# Tuning a nanobody against a Bacillus DUF4825 protein

The target was a DUF4825 domain-containing protein from an unclassified Bacillus.

Target sequence: MKRNTFLITITLLAAFFAYNYFSIEQTTYGDVVSNLLKDNETVIRVEISKTSYNDNAVTSRKTAIISNEDSINRLLKEPVDMELKTHDRNPAIVYWLTFYTDVEEIKGFDIIMDNELALIGKEQYRISGNNKLAETIENLHIDWETH

Starting nanobody, numbered sequentially along the chain: QVQLVESGGGPVEAGGSLRLSCAASGRTSSIAAMAWFRQAPGKEREFLSVLLLDSGFTSIADSVKGRFTMSRDPAKITVYLQMNGLKPEDTAVYYCAAARKSYSASGILVGEYADWGQGTQVTVSS

Folding the sequences together gives this model.
Amino acid sequence: MKRNTFLITITLLAAFFAYNYFSIEQTTYGDVVSNLLKDNETVIRVEISKTSYNDNAVTSRKTAIISNEDSINRLLKEPVDMELKTHDRNPAIVYWLTFYTDVEEIKGFDIIMDNELALIGKEQYRISGNNKLAETIENLHIDWETH
Amino acid sequence: QVQLVESGGGPVEAGGSLRLSCAASGRTSSIAAMAWFRQAPGKEREFLSVLLLDSGFTSIADSVKGRFTMSRDPAKITVYLQMNGLKPEDTAVYYCAAARKSYSASGILVGEYADWGQGTQVTVSS
């Protein structure tokens, strides 16, 4: 009886560790973003910047406000299957998006990313494969303001 | 208004370490981000690191990555810059800056901050 309780406990600990290793480490852009938005929230505006560097000095900074529904939907939907793996390293600041919803005057969440790493809301991720969100940004006809 | 006070600068030998502190006071609930910059004589002001208060996100400039680390005191609006492996080219005035909650995507890397400290001198001798 005591041996069976010990084996069950070790088995549950091992299953818990394996579950956390595989489940916590992998997700998608769509799942992460849907969890940051409440059921009744609609994104109505995205403030975006793109930053370029040379020798760690900013050489270009472009900004825009995206409020048309089609462009917002592309930012939310086109990367939906982009695979993300939880990570403990922060991205460089290449793209910075701030999403605003119809419920709050204050921003809903940020995405800060480079080609390989992203902070989405409060969690850090490694992007598997191509950065589909960056591709969407570059394929939008954004009216950039250069600084 | 927000007041920022840097401390911890001074002379140090090459290879040494310093820890800079920046304490914020006043309307600190309005702060969304805090950052470190430096300006060496005859050079443009250089971004070093930023910390976003709501997420704990930090970013550090490649030129000092692996040597400098930014952190905060969880109990108060105070940020630190731990500087290790200091080199003579790190000699500069180091500035703390704070961004208001309306800042999101603009200006953070180029010093468009609402509030600045007066700076603390770091001098690294060879």

Every structure here was computed, and every effect came from comparing predicted interfaces, not from measurement.

## CDR2 and the target's Asn90 loop

The first step was T58N, in the binder's CDR2. Thr58 made two kinds of hydrogen bond to the target's loop residue Asn90, through its backbone and through its side chain. From what the model said, T58N likely enhanced binding greatly, and it became the reference, the best design so far and the base for further mutations.

Asn58 kept only the backbone bond. Farther off, the binder's Lys101 settled against target Ile106, and its Tyr103 reached target Lys107 and Asp110, while its Ser63 and Leu109 lost contacts. The benefit may have come from how CDR3 was seated, since position 58 itself gained nothing obvious.

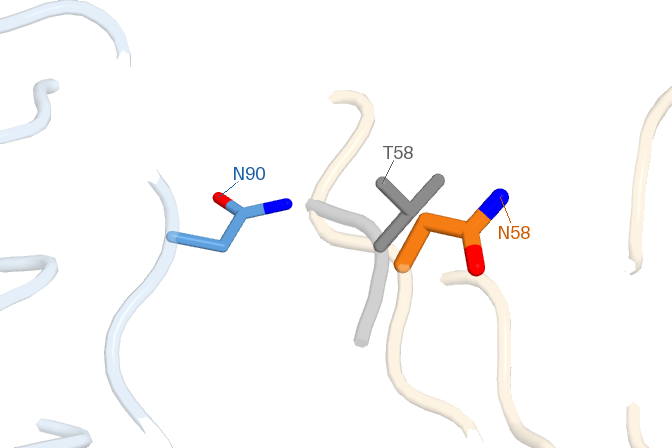
T58N beside target Asn90, with the old side chain in gray, the new one in orange and the target's residues in blue. Here and below, any dashes link polar atoms that lie close in one sampled model; the text goes by what most predictions agree on, which may be fewer bonds.

## CDR3 along the target's strands

Next, Y103G removed the CDR3 tyrosine that lay against target Lys107 and hydrogen-bonded to both Lys107 and Asp110. According to the structural model, Y103G sharply decreased binding to the target, and it was dropped. The variant could not be placed with confidence. Glycine offers neither a ring nor a hydroxyl and makes a backbone more flexible, which this version of the loop apparently could not absorb.

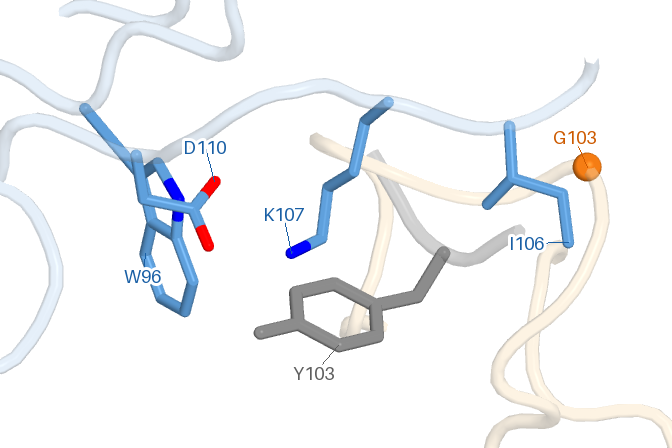
Y103G laid onto the earlier design's pose, near target Trp96, Ile106, Lys107 and Asp110.

A105S added a hydroxyl to a CDR3 alanine that nestled against target Ile48, Trp96 and Leu97, with its backbone hydrogen-bonded to Thr98. In the prediction, A105S rendered the binder far less sticky toward the target, so alanine stayed. No reliable pose emerged. With the loop seated this way, the hydroxyl may have been forced among nonpolar side chains, where shedding its water would be costly.

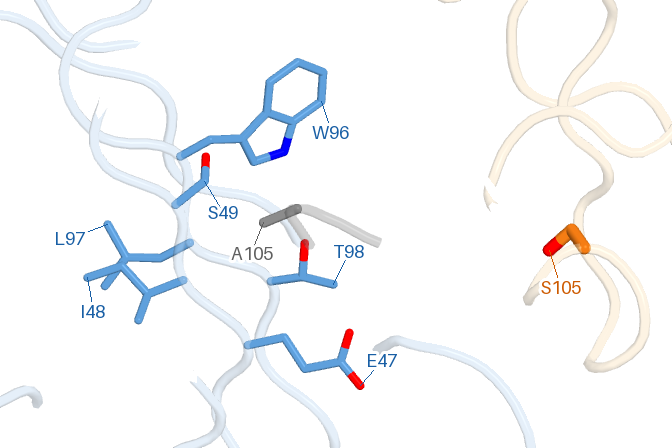
A105S laid onto the earlier design's pose, among target residues including Ile48, Trp96, Leu97 and Thr98.

S102V changed a CDR3 serine that only grazed the target's Tyr100 and Ile106. For S102V, predicted binding was much lower, and the reference stood. The model found no convincing complex, and such faint contacts do not explain the loss. One possibility is that valine, which branches close to the backbone, did not suit the shape of the loop.

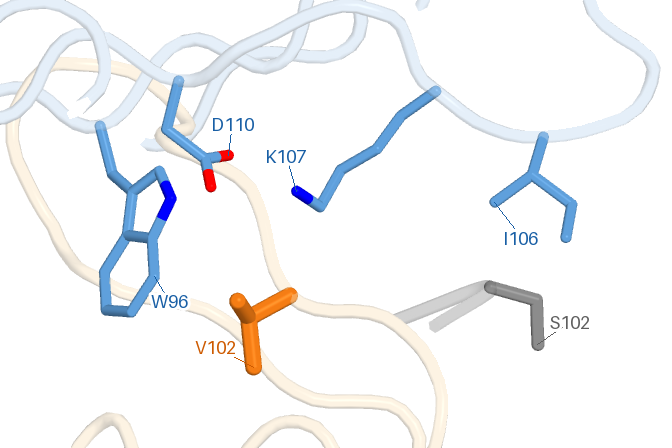
S102V laid onto the earlier design's pose, with target Trp96, Ile106, Lys107 and Asp110.

The following step paired Y103G with S106P. The binder's Tyr103 still held target Lys107 and Asp110, while its Ser106 hydrogen-bonded to Glu47 and touched Thr63, both on target strands. Against the reference, the pair likely won on predicted binding, and both mutations were carried forward.

The pose shifted. Pro106 rested on target Trp96, and Gly103 just brushed target Glu47 and Tyr100. The binder's Ala105 left target Ile48, gaining a backbone hydrogen bond to Glu47 and packing against Thr98, and its Ile108 met target Arg61. Binder Lys101 and Ser104 lost their respective contacts with Ile106 and Glu47. Since Y103G alone had done badly on the same reference, proline made the difference in that setting, perhaps by stiffening the loop and laying its ring against the tryptophan. Whether it would have helped with Tyr103 in place was not tested.

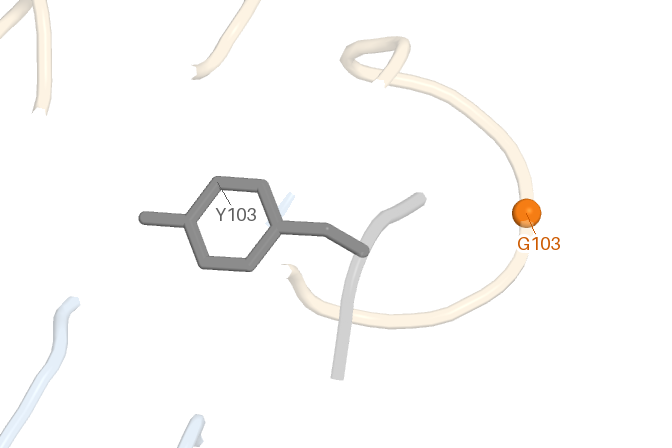
Y103G, with the old binder laid onto the new pose and no target residue close enough to be drawn.

## Around the target's Trp96 and Arg61

S55T and I108S came together. In CDR2, Ser55 sat against the target's loop residue Lys122, and in CDR3, Ile108 touched target Thr51, Arg61 and Ile93. After these mutations, the binder was expected to bind far more loosely, and neither was kept. There was no trustworthy pose to inspect. Losing isoleucine's nonpolar bulk could have hurt, as could crowding from threonine's extra methyl group, and this step could not separate the two.

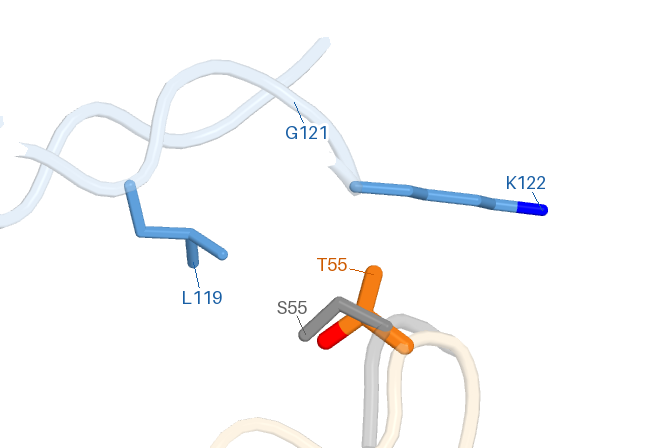
S55T laid onto the earlier design's pose, next to target Leu119, Gly121 and Lys122.

G103R put a long, positive side chain on the CDR3 glycine that skimmed target Glu47 and Tyr100. From what the model said, G103R likely diminished binding a great deal, so glycine remained. Arg103 made a backbone hydrogen bond to target Tyr100 but no salt bridge with Glu47. In the shifted pose, the loop may have depended on glycine's backbone freedom, while arginine brought a charge with no partner.

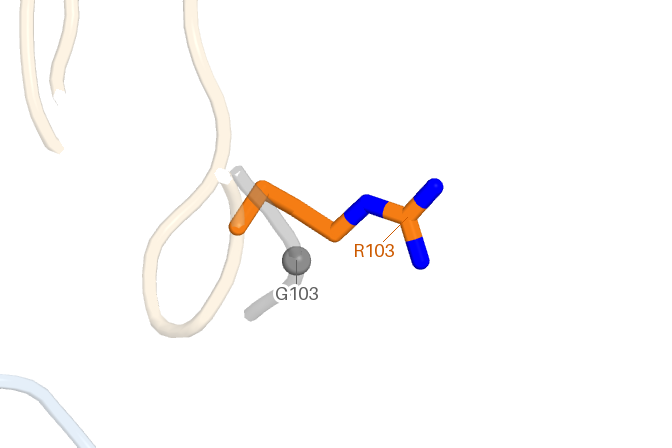
G103R, with no target residue close enough to be drawn.

V50L and P106Q altered a CDR2 residue and a CDR3 residue that both leaned on target Trp96. According to the structural model, the pair decreased binding to the target, and it was set aside.

Leu50 still touched Trp96, but Gln106 lay against target Glu47 and Thr63 and hydrogen-bonded to the backbone of Ile48 and Ala64. The pose moved: binder Ile108 and Leu109 reached Trp96, and Val110 reached target His147. Meanwhile Ile108 left target Arg61 and Ile93, and binder Asp54 lost a salt bridge with target Lys107. The new contacts apparently did not repay those losses, though neither mutation could be blamed alone.

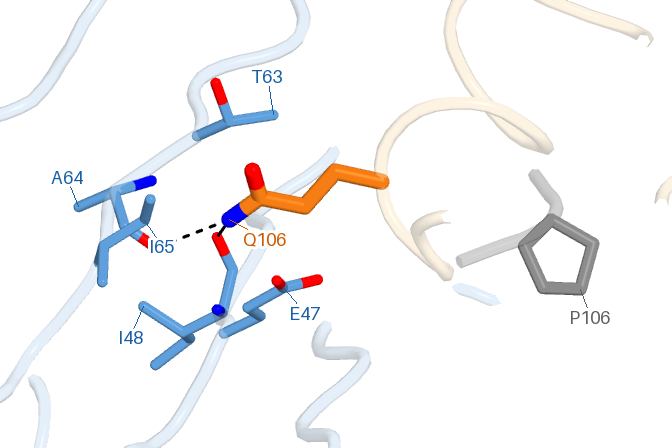
P106Q, with the old binder laid onto the new pose, near target Glu47, Ile48, Thr63, Ala64 and Ile65.

G107Q gave a side chain to a CDR3 glycine in only faint contact with target Trp96. As modelled, G107Q made the binder much less sticky toward the target, and the reference was unchanged. Gln107 lay along target Arg61 and hydrogen-bonded to it, but binder Ile108 again lost target Ile93, and Asp54 again lost its bridge to Lys107. Making room for glutamine probably disturbed the neighboring packing.

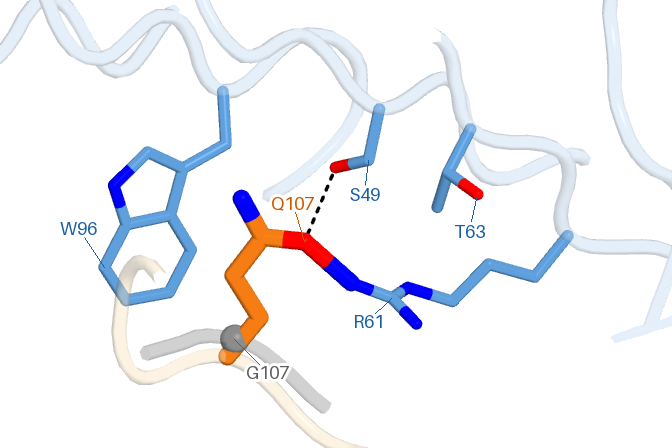
G107Q with target Ser49, Arg61, Thr63 and Trp96.

## CDR1 and the polar contacts of CDR3

A32D placed a negative charge in CDR1, where Ala32 had no consistent contact with the target. For A32D, computed binding was higher, and this design became the reference.

Asp32 lay against the target's loop residue Lys107 and formed a salt bridge with it, taking over from binder Asp54. In CDR3, Lys101 regained target Ile106, and the Gly103 backbone hydrogen-bonded to target Tyr100. Giving an idle position a hold on this patch plausibly helped seat the adjacent loop too.

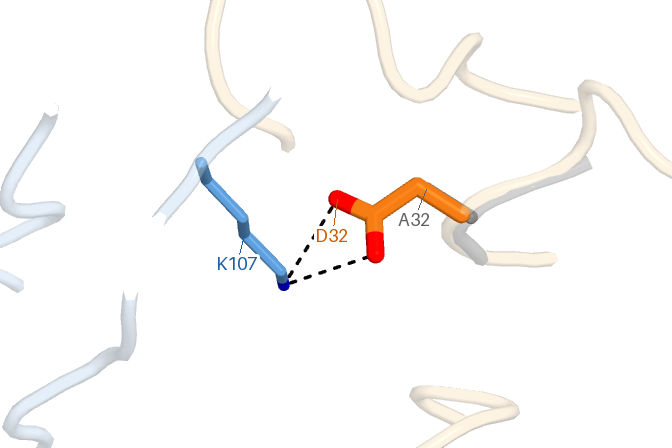
A32D beside target Lys107.

A105S was then tried on this reference. Binder Ala105 now touched target Glu47 and Thr98, with a backbone hydrogen bond to Glu47. Against the reference, A105S likely tied on predicted binding, and it was not adopted. Ser105 kept the backbone bond and the Thr98 contact, and its hydroxyl also bonded to Glu47. That polar partner may have roughly repaid the cost of burying a hydroxyl, which would explain why a mutation so damaging in the earlier pose was tolerated here.

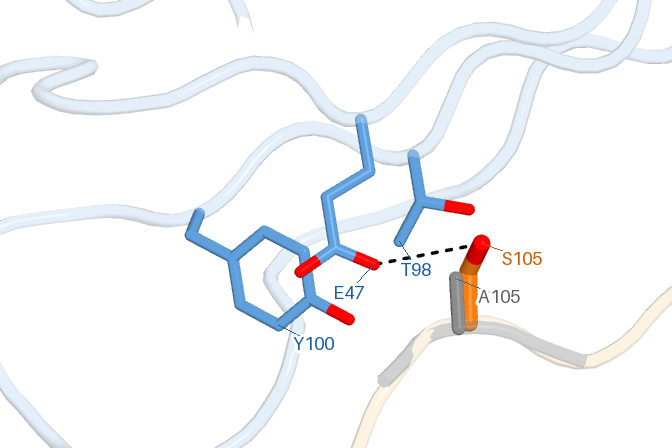
A105S with target Glu47, Thr98 and Tyr100.

E112Q neutralized a CDR3 glutamate that formed a salt bridge with target Arg61. After E112Q, the binder was predicted to bind tighter, and the mutation joined the reference.

Gln112 gave up the bridge and merely grazed target Thr63, while binder Lys101 gained a backbone-to-backbone hydrogen bond with target Lys107. The local contacts do not account for the improvement. Salt bridges exposed to water are often worth little, so trading one for better backbone pairing may have been favorable.

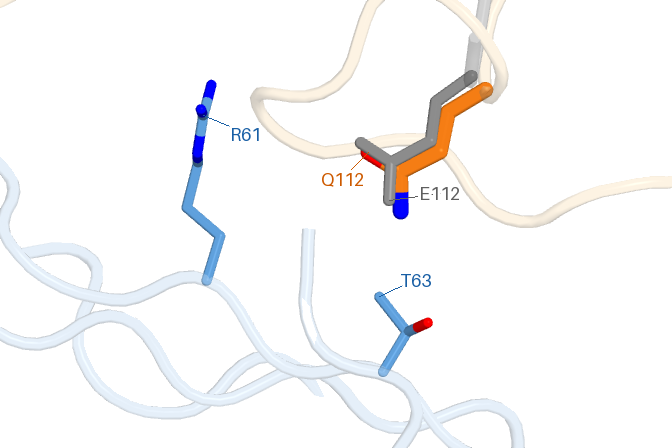
E112Q near target Arg61 and Thr63.

## The surface around the target's Lys107 and Lys122

D54E and P106S were made in one step. In CDR2, Asp54 formed a salt bridge with target Lys122, and in CDR3, Pro106 rested on target Trp96. From what the model said, the pair likely had little effect on binding, and the reference was retained.

Glu54 preserved the bridge and also lay along Lys122, while Ser106 stayed on Trp96. Binder Gly103 lost its backbone bond to target Tyr100. Proline therefore seemed dispensable in this setting, although a gain from one mutation could have masked a loss from the other.

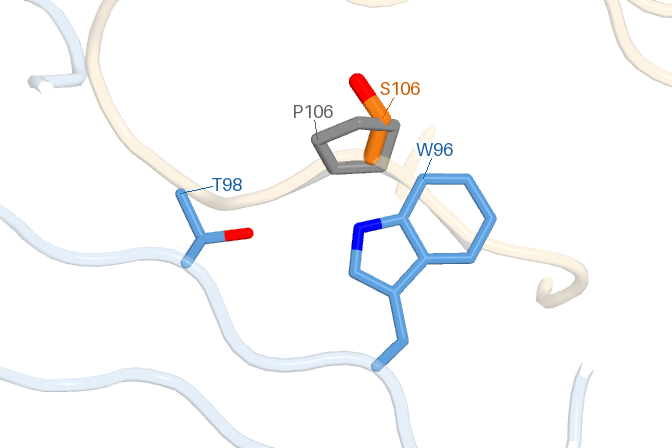
P106S beside target Trp96 and Thr98.

D32Y replaced the CDR1 aspartate, which paired with target Lys107 but also sat near the like charge of target Asp110. According to the structural model, D32Y left binding about the same, and aspartate stayed.

Tyr32 lay against Asp110 and hydrogen-bonded to it. The backbones of binder Arg100 and Lys101 bonded to target Lys107, though Lys101 lost Ile106. Aspartate and tyrosine seemed to offer comparable ways of holding the same patch, with tyrosine giving up the salt bridge but avoiding the repulsion.

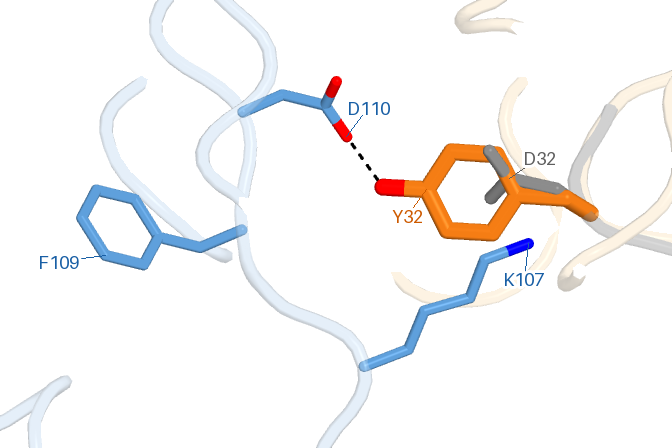
D32Y with target Lys107, Phe109 and Asp110.

S55M lengthened the small CDR2 residue that sat against target Lys122. In the prediction, S55M left the binder far less sticky toward the target, and it was discarded. Met55 spread across target Leu119, Gly121 and Lys122. In CDR3, however, Lys101 lost its backbone pairing with target Lys107, and Ala105 no longer packed against target Glu47. Extra bulk here may have levered the binder away from more valuable contacts.

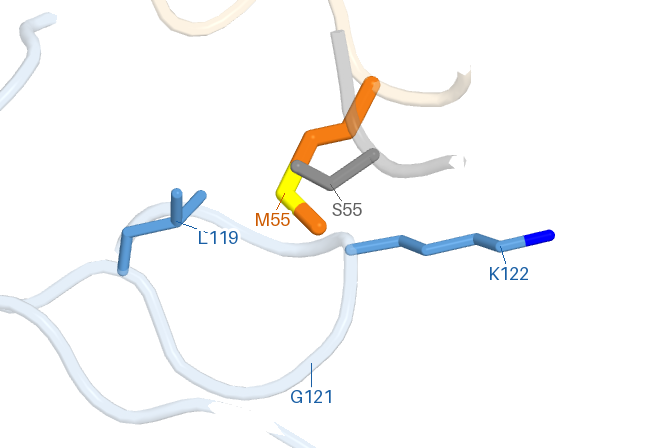
S55M against target Leu119, Gly121 and Lys122.

L52Y put an aromatic ring in place of the CDR2 leucine that touched target Trp96. For L52Y, modelled binding was far lower, so leucine was kept. The model could not settle on a dependable pose. Tyrosine is longer, more rigid and more polar than leucine, and it may not have fitted beside a tryptophan already flanked by the binder's Val50 and Pro106.

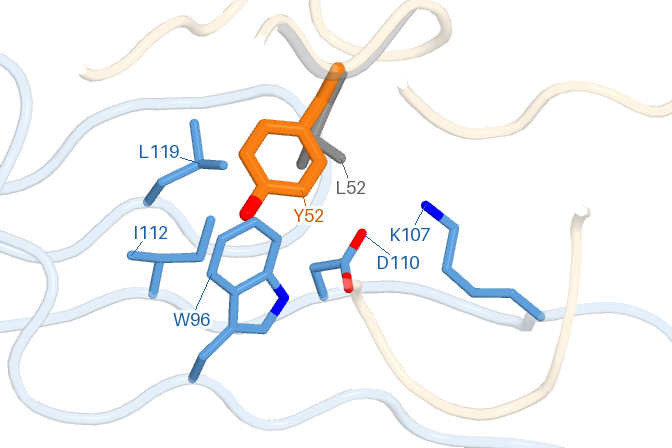
L52Y laid onto the earlier design's pose, with target Trp96, Lys107, Asp110, Ile112 and Leu119.

## The whole interface

The best design overall carried A32D, T58N, Y103G, S106P and E112Q. Its predicted binding was far better than that of the starting nanobody, and its interface was modelled with confidence.

Final sequence: QVQLVESGGGPVEAGGSLRLSCAASGRTSSIDAMAWFRQAPGKEREFLSVLLLDSGFNSIADSVKGRFTMSRDPAKITVYLQMNGLKPEDTAVYYCAAARKSGSAPGILVGQYADWGQGTQVTVSS

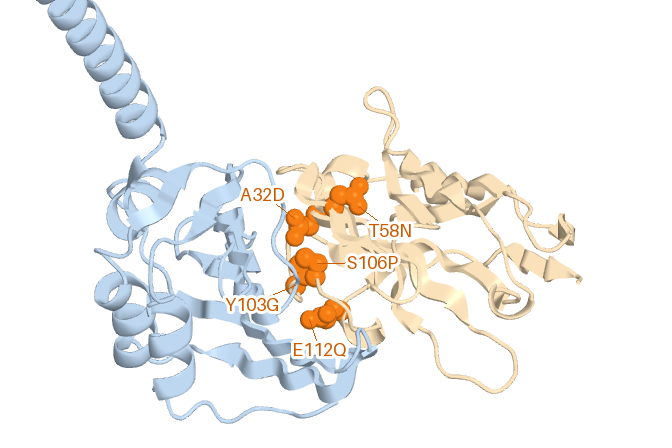
The whole final complex, with the target in pale blue, the binder in pale orange and the side chains that differ from the start as orange spheres.

The predictions favored a binder that surrounded the target's Trp96 with compact nonpolar side chains, here Val50, Leu52 and Pro106, although serine at 106 was tolerated alongside D54E. Binder Ile108 extended the packing to target Thr51, Arg61 and Ile93. Binder Phe57, which was never varied, covered target Asn90, Pro91, Ile93, Ile112 and Leu119.

Around that core, they favored backbone hydrogen bonds, from binder Asn58 to target Asn90 and from binder Lys101, Gly103 and Ala105 to the target's Lys107, Tyr100 and Glu47. Position 32 did best with a side chain able to engage target Lys107 or Asp110, and either acidic residue at 54 could pair with target Lys122. Neutral glutamine was preferred to glutamate at 112. Some choices depended on their surroundings: glycine at 103 was a gain when it arrived with Pro106, and serine matched alanine at 105 only in the pose where it bonded to target Glu47.

What the predictions mostly disfavored was added bulk, namely tyrosine at 52, methionine at 55, valine at 102, arginine at 103 and glutamine at 107. On this surface, a larger side chain could gain contacts of its own and still lower predicted binding, apparently by unseating the rest of the binder.